Substitutions in a nanobody designed against a FAS1-like dehydratase domain

The target was the FAS1-like dehydratase domain-containing protein of Roseovarius indicus: MKVGDVLDRWEGVAEPGKVAEFERAVHRPEKSDVLPPTFLVVLGASFVERLVTEILPVDRTRVVHGEQSYQWLAEVRAGARLQAEAVLADMSEKAGRNGTLRFFTVEITWSSEGRPVCRDRSVVIERVPE

The starting nanobody, numbered sequentially rather than by an antibody scheme, was: EVQLVESGGGLVQPGGSLRLSCAASGGLIFFMEIGWFRQAPGKEREFVAAIFALLDDTAYADSVKGRFTISADNSKNTAYLQMNSLKPEDTAVYYCAKGLLGTPTDWGQGTLVTVSS

Structure prediction before any mutation:
């Protein structure tokens, strides 16, 4: 596995019914035609969990979250088709107190109708014992 | 599958404090909605508090507001429930749970809290 590798792709629809369920769950019951940014944040979190469990070469019992950032590029309507592409944007190691820390940076580019709408960057840290 | 392990329960006098821990493995707590629920003998399980660190969001049942504080430490992959000003009616088995849009899907085994003289 090398920096620049595509880790996985996903495609789906931001269905209005699921958006409404999400809004009630986070106690934001107002109607909106615009997809809440937090909907993509949560969907991306599920995607990263799958990557840690199934794709990244890590012991998932030894991973913790390091950093998170988002770049919002465009609005998305409820009901829009969404595409996501996850890339291994960086990989590094540091000596830690009790072994090696391995850093994996995952960048997910979310798109709708061929246009990027969000870049989602997660840093995951694996603690590898001596 | 995420594994959740509660700890920190015990016997405490009214007015006392306890801190419960919910250690997670097999998943990243930062990306999870983690909740605390409790069940007293002969009663239904009830919501206590929840945190979703990714969204910087917390919620509390009215009965515990101002007395309980939920938090998370991402470097330890652990959520905490700080319980202050404990009352006999807080006596229950406390469960940590991972939610999916507000509906719990994974539960810990529970930790007993007894508030008694």
């Amino acid at each position: 596995m090398k920096v620049g590798d595509v880790l996985d792709r996903w495609e789906g629809v931001a269905e209005p019914g699921k958006v409404a369920e999400f809004e009630r769950a986070v106690h934001r019951p107002e109607k909106s035609d615009v997809l809440p940014p937090t909907f993509l944040v949560v969907l991306g979190a599920s995607f990263v969990e799958r990557l840690v469990t199934e794709i990244l070469p890590v012991d998932r019992t030894r991973v913790v979250h390091g950093e998170q950032s988002y770049q919002w590029l465009a609005e998305v309507r409820a009901g829009a088709r969404l595409q996501a592409e996850a890339v291994l944007a960086d990989m590094s190691e540091k000596a830690g107190r009790n072994g090696t820390l391995r850093f994996f940076t995952v960048e997910i580019t979310w798109s709708s109708e061929g246009r990027p709408v969000c870049r989602d960057r997660s840093v995951v840290i694996e603690r590898v014992p001596e | 599958e995420v594994q959740l392990v509660e700890s920190g329960g015990g016997l405490v006098q009214p007015g006392g404090s306890l801190r419960l821990s919910c250690a997670a493995s097999g998943g990243l707590i930062f990306f999870m909605e983690i909740g605390w629920f409790r069940q007293a003998p002969g009663k239904e399980r009830e919501f206590v508090a929840a945190i979703f660190a990714l969204l910087d969001d917390t919620a509390y049942a009215d009965s515990v507001k101002g007395r309980f504080t939920i938090s998370a430490d991402n470097s330890k992959n652990t959520a905490y429930l700080q319980m202050n000003s404990l009352k006999p009616e807080d006596t229950a088995v406390y469960y940590c749970a991972k939610g999916l849009l507000g509906t719990p899907t994974d539960w810990g085994q529970g930790t007993l809290v007894t508030v008694s003289s």

All structures and effects on binding described here were computed, not measured, and may be mistaken.

The first trial put methionine in place of Gly27 and phenylalanine in place of Leu28, both in CDR1. The starting design had no reliable binding mode, so neither original residue had known contacts. The variant was a better predicted binder and became the template. Met27 lay against the target's Glu49, while Phe28 made a backbone hydrogen bond to Glu49 and packed against that residue and the target's Val52, Arg60, Val63, Val64, His65 and Val124. A ring bridging helix and strands plausibly anchored the loop, although the substitutions arrived together.

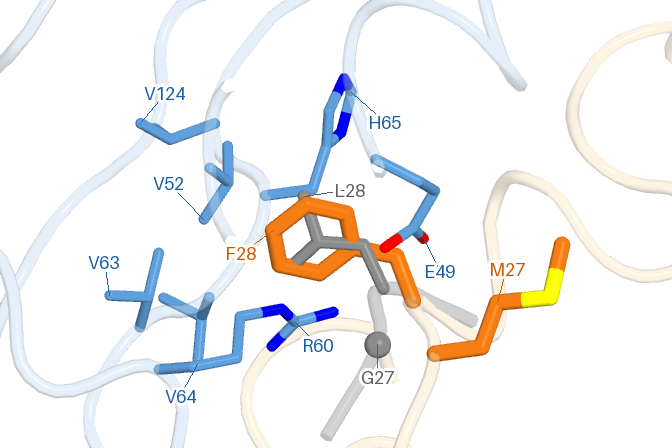
Methionine at 27 and phenylalanine at 28 near the target's Glu49, Val52 and His65, with old side chains gray, new ones orange and target residues blue. In every panel, a dashed line is a polar contact in that particular model; the text goes by what most predictions agree on, which may be fewer bonds.

The second trial placed tyrosine at Phe31 of CDR1, which had touched the target's Ala45, Val48, Glu49 and His65, and phenylalanine at Leu55 of CDR2, which had touched its Thr38 and Val41. Together they were predicted to weaken binding greatly. No dependable pose remained; either enlarged side chain may have crowded its site.

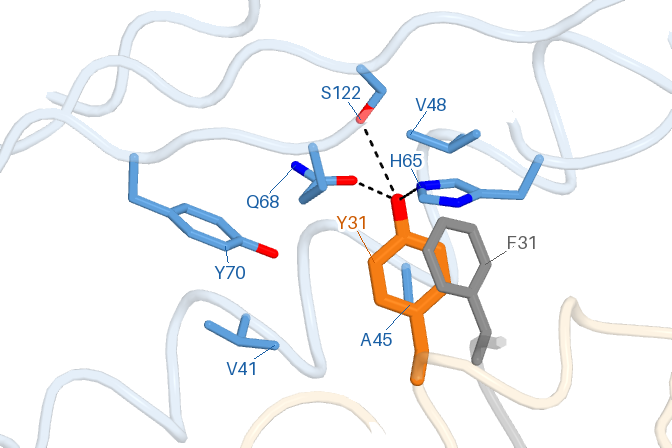
Tyrosine in place of Phe31, with the target's Ala45, Val48, His65 and Gln68.

Next came arginine in place of Leu54 in CDR2 and proline in place of Leu101 in CDR3. The former leucine had rested on the target's Val41, the latter on its Phe22 and Ala25. This design was expected to be a far weaker binder and could not be placed with confidence. A charge suits such nonpolar surfaces poorly, and proline constrains the backbone, so either could have been responsible.

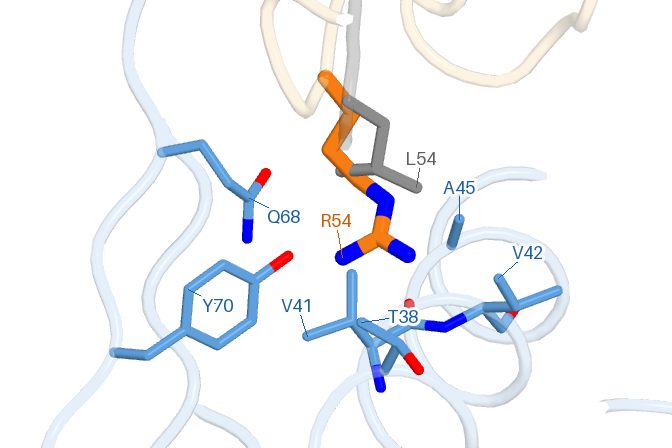
Arginine in place of Leu54, overlaid on the template's pose near the target's Thr38, Val41 and Val42.

Isoleucine was then tried in place of both Phe28, with its broad contact between helix and strands, and Phe30, which lay on the target's His65 and Gln68. The result was a much poorer predicted binder, without a settled pose. Branched aliphatic side chains probably could not reproduce the flat surfaces of the rings.

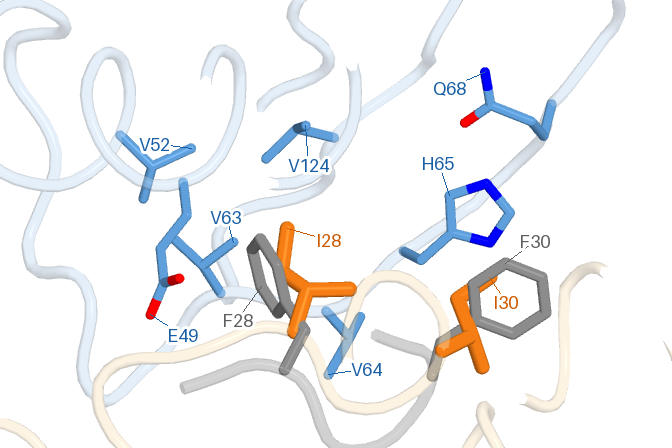
Isoleucines at 28 and 30, with the target's Glu49, Val52, His65 and Gln68.

The fifth trial introduced asparagine in place of Met32, a CDR1 residue with no consistent target contact. This was predicted to strengthen binding, and the variant became the template. Asn32 formed a hydrogen bond to the target's Glu49, the likeliest source of the gain, since an amide can donate to a carboxylate. Elsewhere, Phe31 reached the target's Gln68 and the binder's Phe52 met the target's Val42, while Met27 largely withdrew from Glu49.

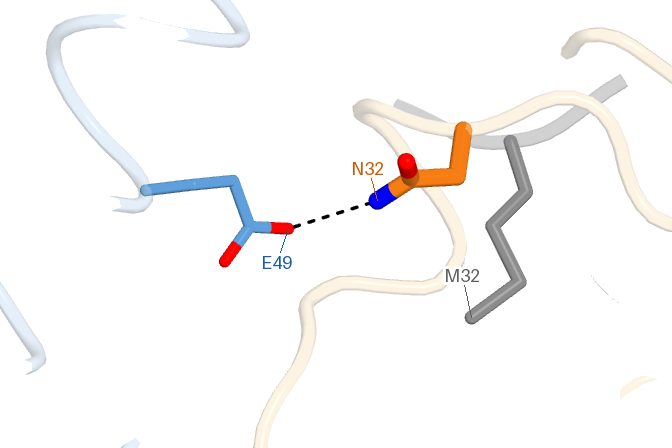
Asparagine in place of Met32 beside the target's Glu49.

Tyrosine in place of Phe30 added only a hydroxyl to the ring resting on the target's His65 and Gln68. The variant was expected to be a much weaker binder, and its pose was no longer reliable. The site may lack room or a partner for the hydroxyl, though no contacts were available to show this.

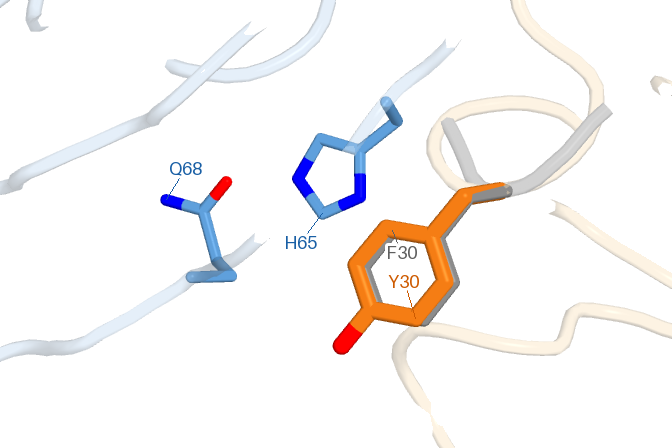
Tyrosine in place of Phe30, superimposed on the template's pose with the target's His65 and Gln68.

The seventh trial used valine in place of Phe31, whose ring spanned the target's helical Ala45, Val48 and Glu49 and the strand residues His65 and Gln68. Predicted binding weakened sharply, and no credible complex emerged. Valine was presumably too short to bridge the two surfaces.

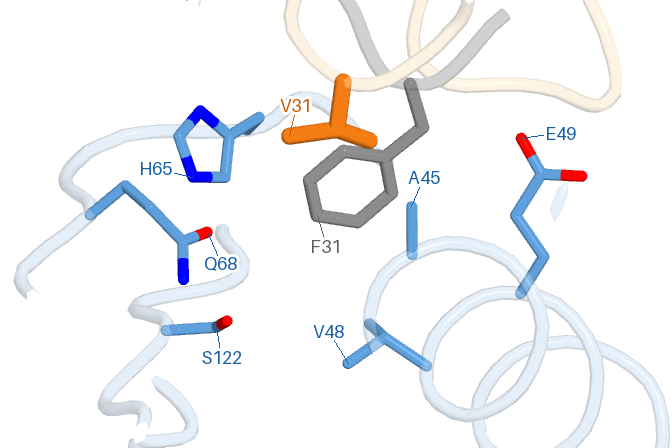
Valine in place of Phe31, with the target's Ala45, Val48, Glu49, His65 and Gln68.

Tryptophan in place of Phe28 was then combined with asparagine in place of Phe30, altering the ring between the target's Val52 and Val124 and the ring on its His65 and Gln68. The pair gave a far poorer predicted binder with no trustworthy pose. Excess bulk at 28, lost aromatic surface at 30, or both could account for it.

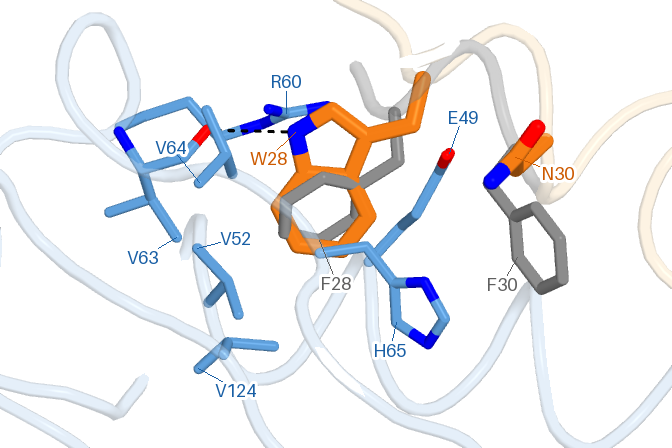
Tryptophan at 28 and asparagine at 30, with the target's Glu49, Val52, His65 and Val124.

The ninth trial paired tyrosine in place of Phe30, on the target's His65 and Gln68, with isoleucine in place of Leu55, which in this template touched the target's Val26, Thr38, Val41 and Val42. Binding was predicted to weaken severely, and the pose became uncertain. Tyr30 had done as much alone, so little could be learned about Ile55.

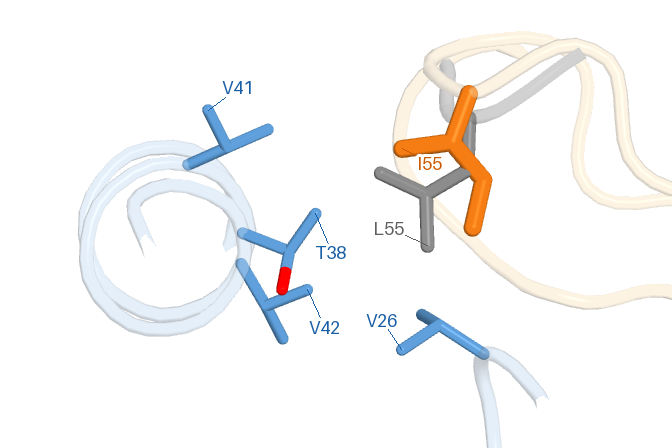
Isoleucine in place of Leu55, laid over the template's pose with the target's Val26, Thr38, Val41 and Val42.

Aspartate was next put in place of Met27, which only grazed the target's Glu49 and Arg60. The design was expected to be a far weaker binder and had no well-defined placement. Such light contacts did not explain so large a loss, but repulsion between the new carboxylate and Glu49 was one possibility.

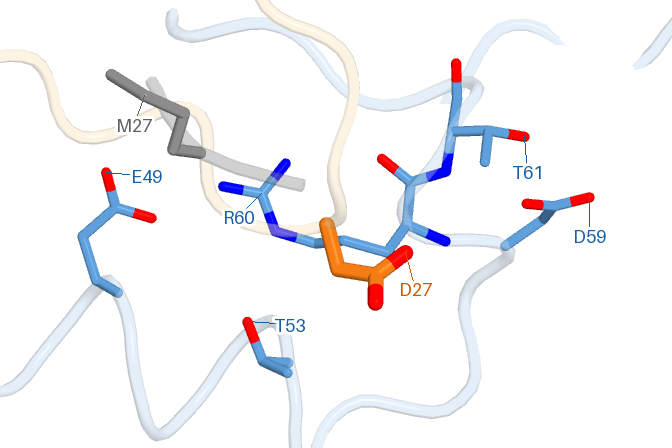
Aspartate in place of Met27, overlaid on the template's pose near the target's Glu49, Asp59 and Arg60.

The eleventh trial introduced isoleucine in place of Asp57 in CDR2 and leucine in place of Gly99 in CDR3. Asp57 had brushed the target's Val26 and His27, and Gly99 had no persistent contact. This variant was a better predicted binder and was carried forward as the template. Ile57 only skimmed Val26 and Leu99 still made no lasting contact, but the binder's Leu101 now also reached the target's Glu21. The benefit may have been indirect, through a steadier CDR3 or the removal of a charge near a nonpolar patch.

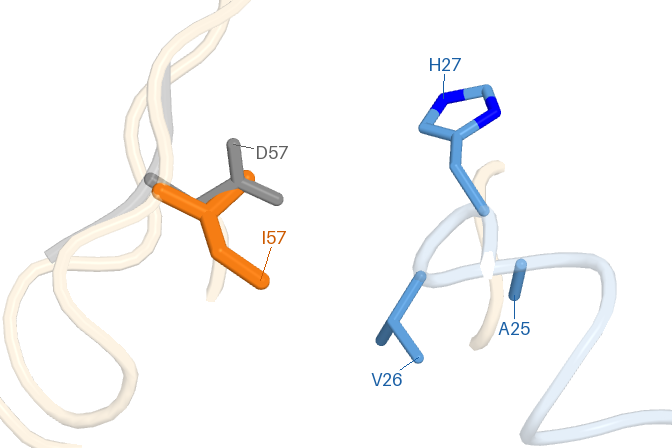
Isoleucine in place of Asp57, near the target's Ala25, Val26 and His27.

Tryptophan in place of Phe28 was then examined alone, at the site formed by the target's Glu49, Val52, Arg60 and neighboring strand residues. It was predicted to weaken binding drastically, leaving no reliable pose. The larger indole probably did not fit where a phenyl ring had.

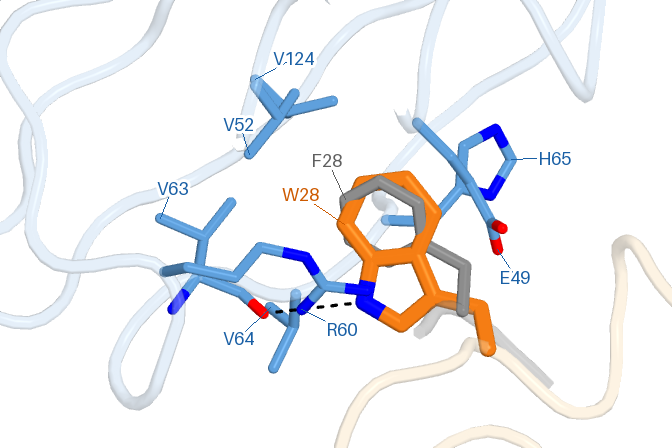
Tryptophan in place of Phe28, with the target's Glu49, Val52, Arg60, Val63 and Val124.

The thirteenth trial combined tyrosine in place of Phe31, which lay between the target's Ala45 and Gln68, with isoleucine in place of Leu101, which touched its Glu21, Phe22 and Ala25. The outcome was a much poorer predicted binder. Tyr31 kept the old contacts and added hydrogen bonds to the target's Gln68 and Ser122, whereas Ile101 lost Phe22. The new bonds may not have repaid the cost of burying a hydroxyl, or the lost packing may have dominated.

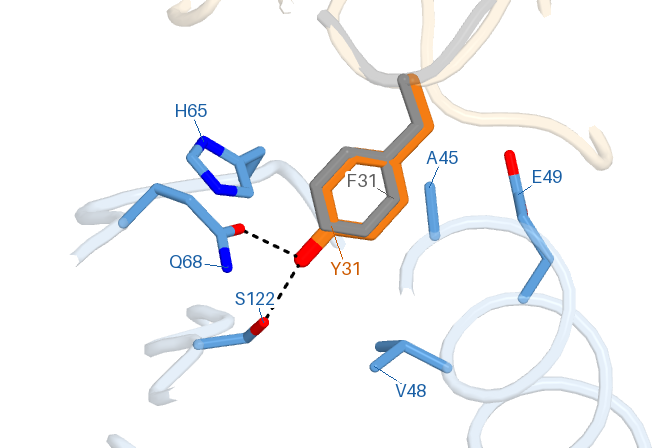
Tyrosine in place of Phe31, with the target's Ala45, His65, Gln68 and Ser122.

Glutamate in place of the binder's Gly26, a CDR1 residue in faint contact with the target's Glu49 and Arg60, was tried with valine in place of Leu55, which covered the target's Val26, Thr38, Val41 and Val42. This design was expected to be a weaker binder. Glu26 packed against the target's Arg60 and Thr61, but Val55 retained only Thr38, and the framework residue Ser75 lost its backbone hydrogen bond to the target's Arg127. Reduced cover of the valine patch was a likely contributor, though it was not isolated.

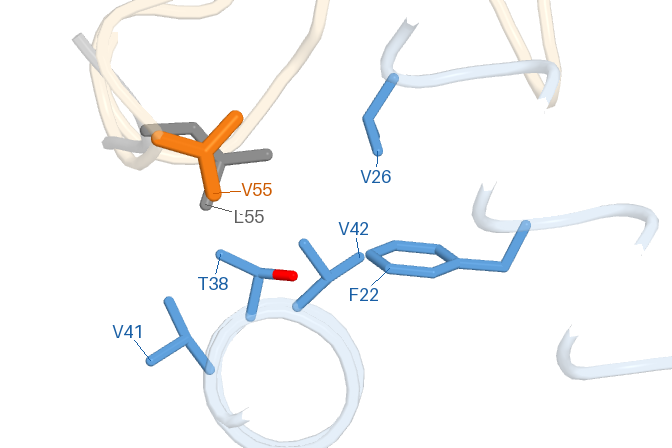
Valine in place of Leu55, with the target's Val26, Thr38, Val41 and Val42.

The fifteenth trial put isoleucine in place of Phe28 and methionine in place of Phe31, the two rings that linked the helix bearing the target's Glu49 to the strand bearing His65. Predicted binding was greatly weakened, and the pose shifted. Ile28 kept the backbone hydrogen bond but packed only against Glu49 and Val52, while Met31 lost Glu49 and Gln68. The binder's Gly26 gained a backbone hydrogen bond to the target's Arg60, and Phe52 reached Val41 and Ala45 of the target, but Phe30, Leu54 and Leu55 each lost packing. The smaller side chains apparently could not hold the original arrangement.

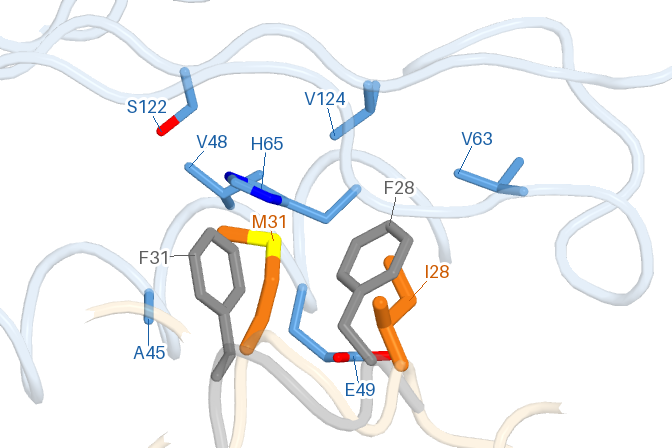
Isoleucine at 28 and methionine at 31, with the target's Ala45, Val48, Glu49 and His65.

Leucine was then restored in place of Phe28, with its extensive packing, alongside serine in place of Asn32, the hydrogen-bond partner of the target's Glu49. The variant was a far poorer predicted binder. Leu28 kept the backbone bond but packed only against the target's Glu49, Val63 and Val64, and Ser32 scarcely reached Glu49. Both side chains were probably too small for their roles.

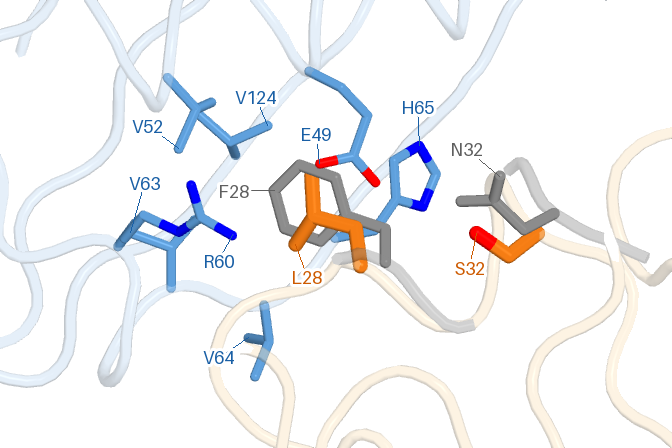
Leucine at 28 and serine at 32, with the target's Glu49, Val52, Val63 and Val64.

The seventeenth trial returned glycine in place of Met27, which lightly touched the target's Glu49 and Arg60. This was predicted to weaken binding. Gly27 kept only a marginal contact with Glu49, and Phe28 lost its packing against Arg60. Methionine may therefore have helped mainly by positioning its neighbor, which a flexible glycine would do less well.

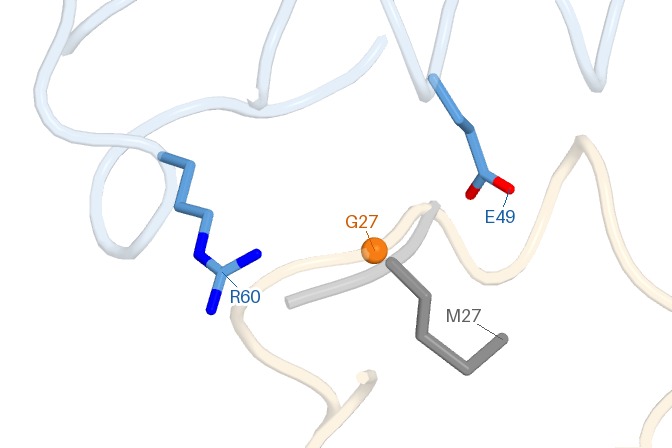
Glycine in place of Met27, with the target's Glu49 and Arg60.

The best design overall was the template from the eleventh trial, carrying Met27, Phe28, Asn32, Ile57 and Leu99. It had a confidently modelled interface and was a far better predicted binder than the start.

Its sequence was: EVQLVESGGGLVQPGGSLRLSCAASGMFIFFNEIGWFRQAPGKEREFVAAIFALLDITAYADSVKGRFTISADNSKNTAYLQMNSLKPEDTAVYYCAKLLLGTPTDWGQGTLVTVSS

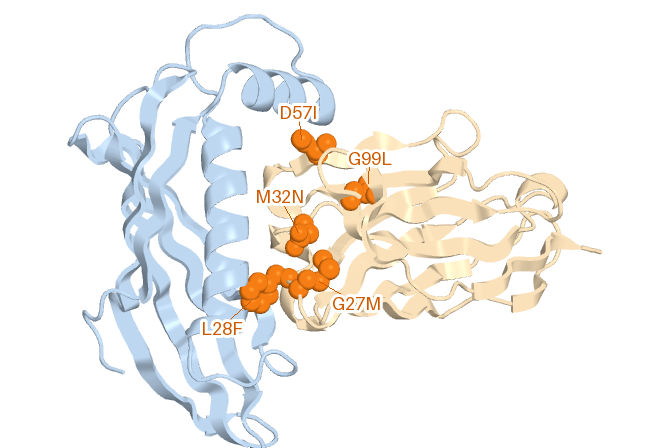
The final complex, with the target pale blue, the binder pale orange and side chains that differ from the start as orange spheres.

For this target, the predictions favored phenylalanines at binder positions 28, 30 and 31, covering the surface between the target's Glu49 helix and the strands bearing His65, Gln68 and Val124. The target's Glu49 was best served by hydrogen bonds from the backbone at 28 and an asparagine at 32, with methionine rather than glycine or aspartate at 27. Leucines at 54, 55 and 101, together with Phe52, covered the largely nonpolar helical surface around the target's Phe22, Val26, Val41 and Val42, and Ser75 added a backbone bond to its Arg127. Isoleucine at 57 and leucine at 99 were favored as a pair.

The predictions argued against tryptophan at 28, tyrosine at 30 and valine at 31, each unfavorable alone. Smaller residues at 28, tyrosine at 31 and replacements of the three leucines also fared badly, though only in combinations. Close-fitting nonpolar shape appeared to matter more than added bulk or extra hydrogen bonds.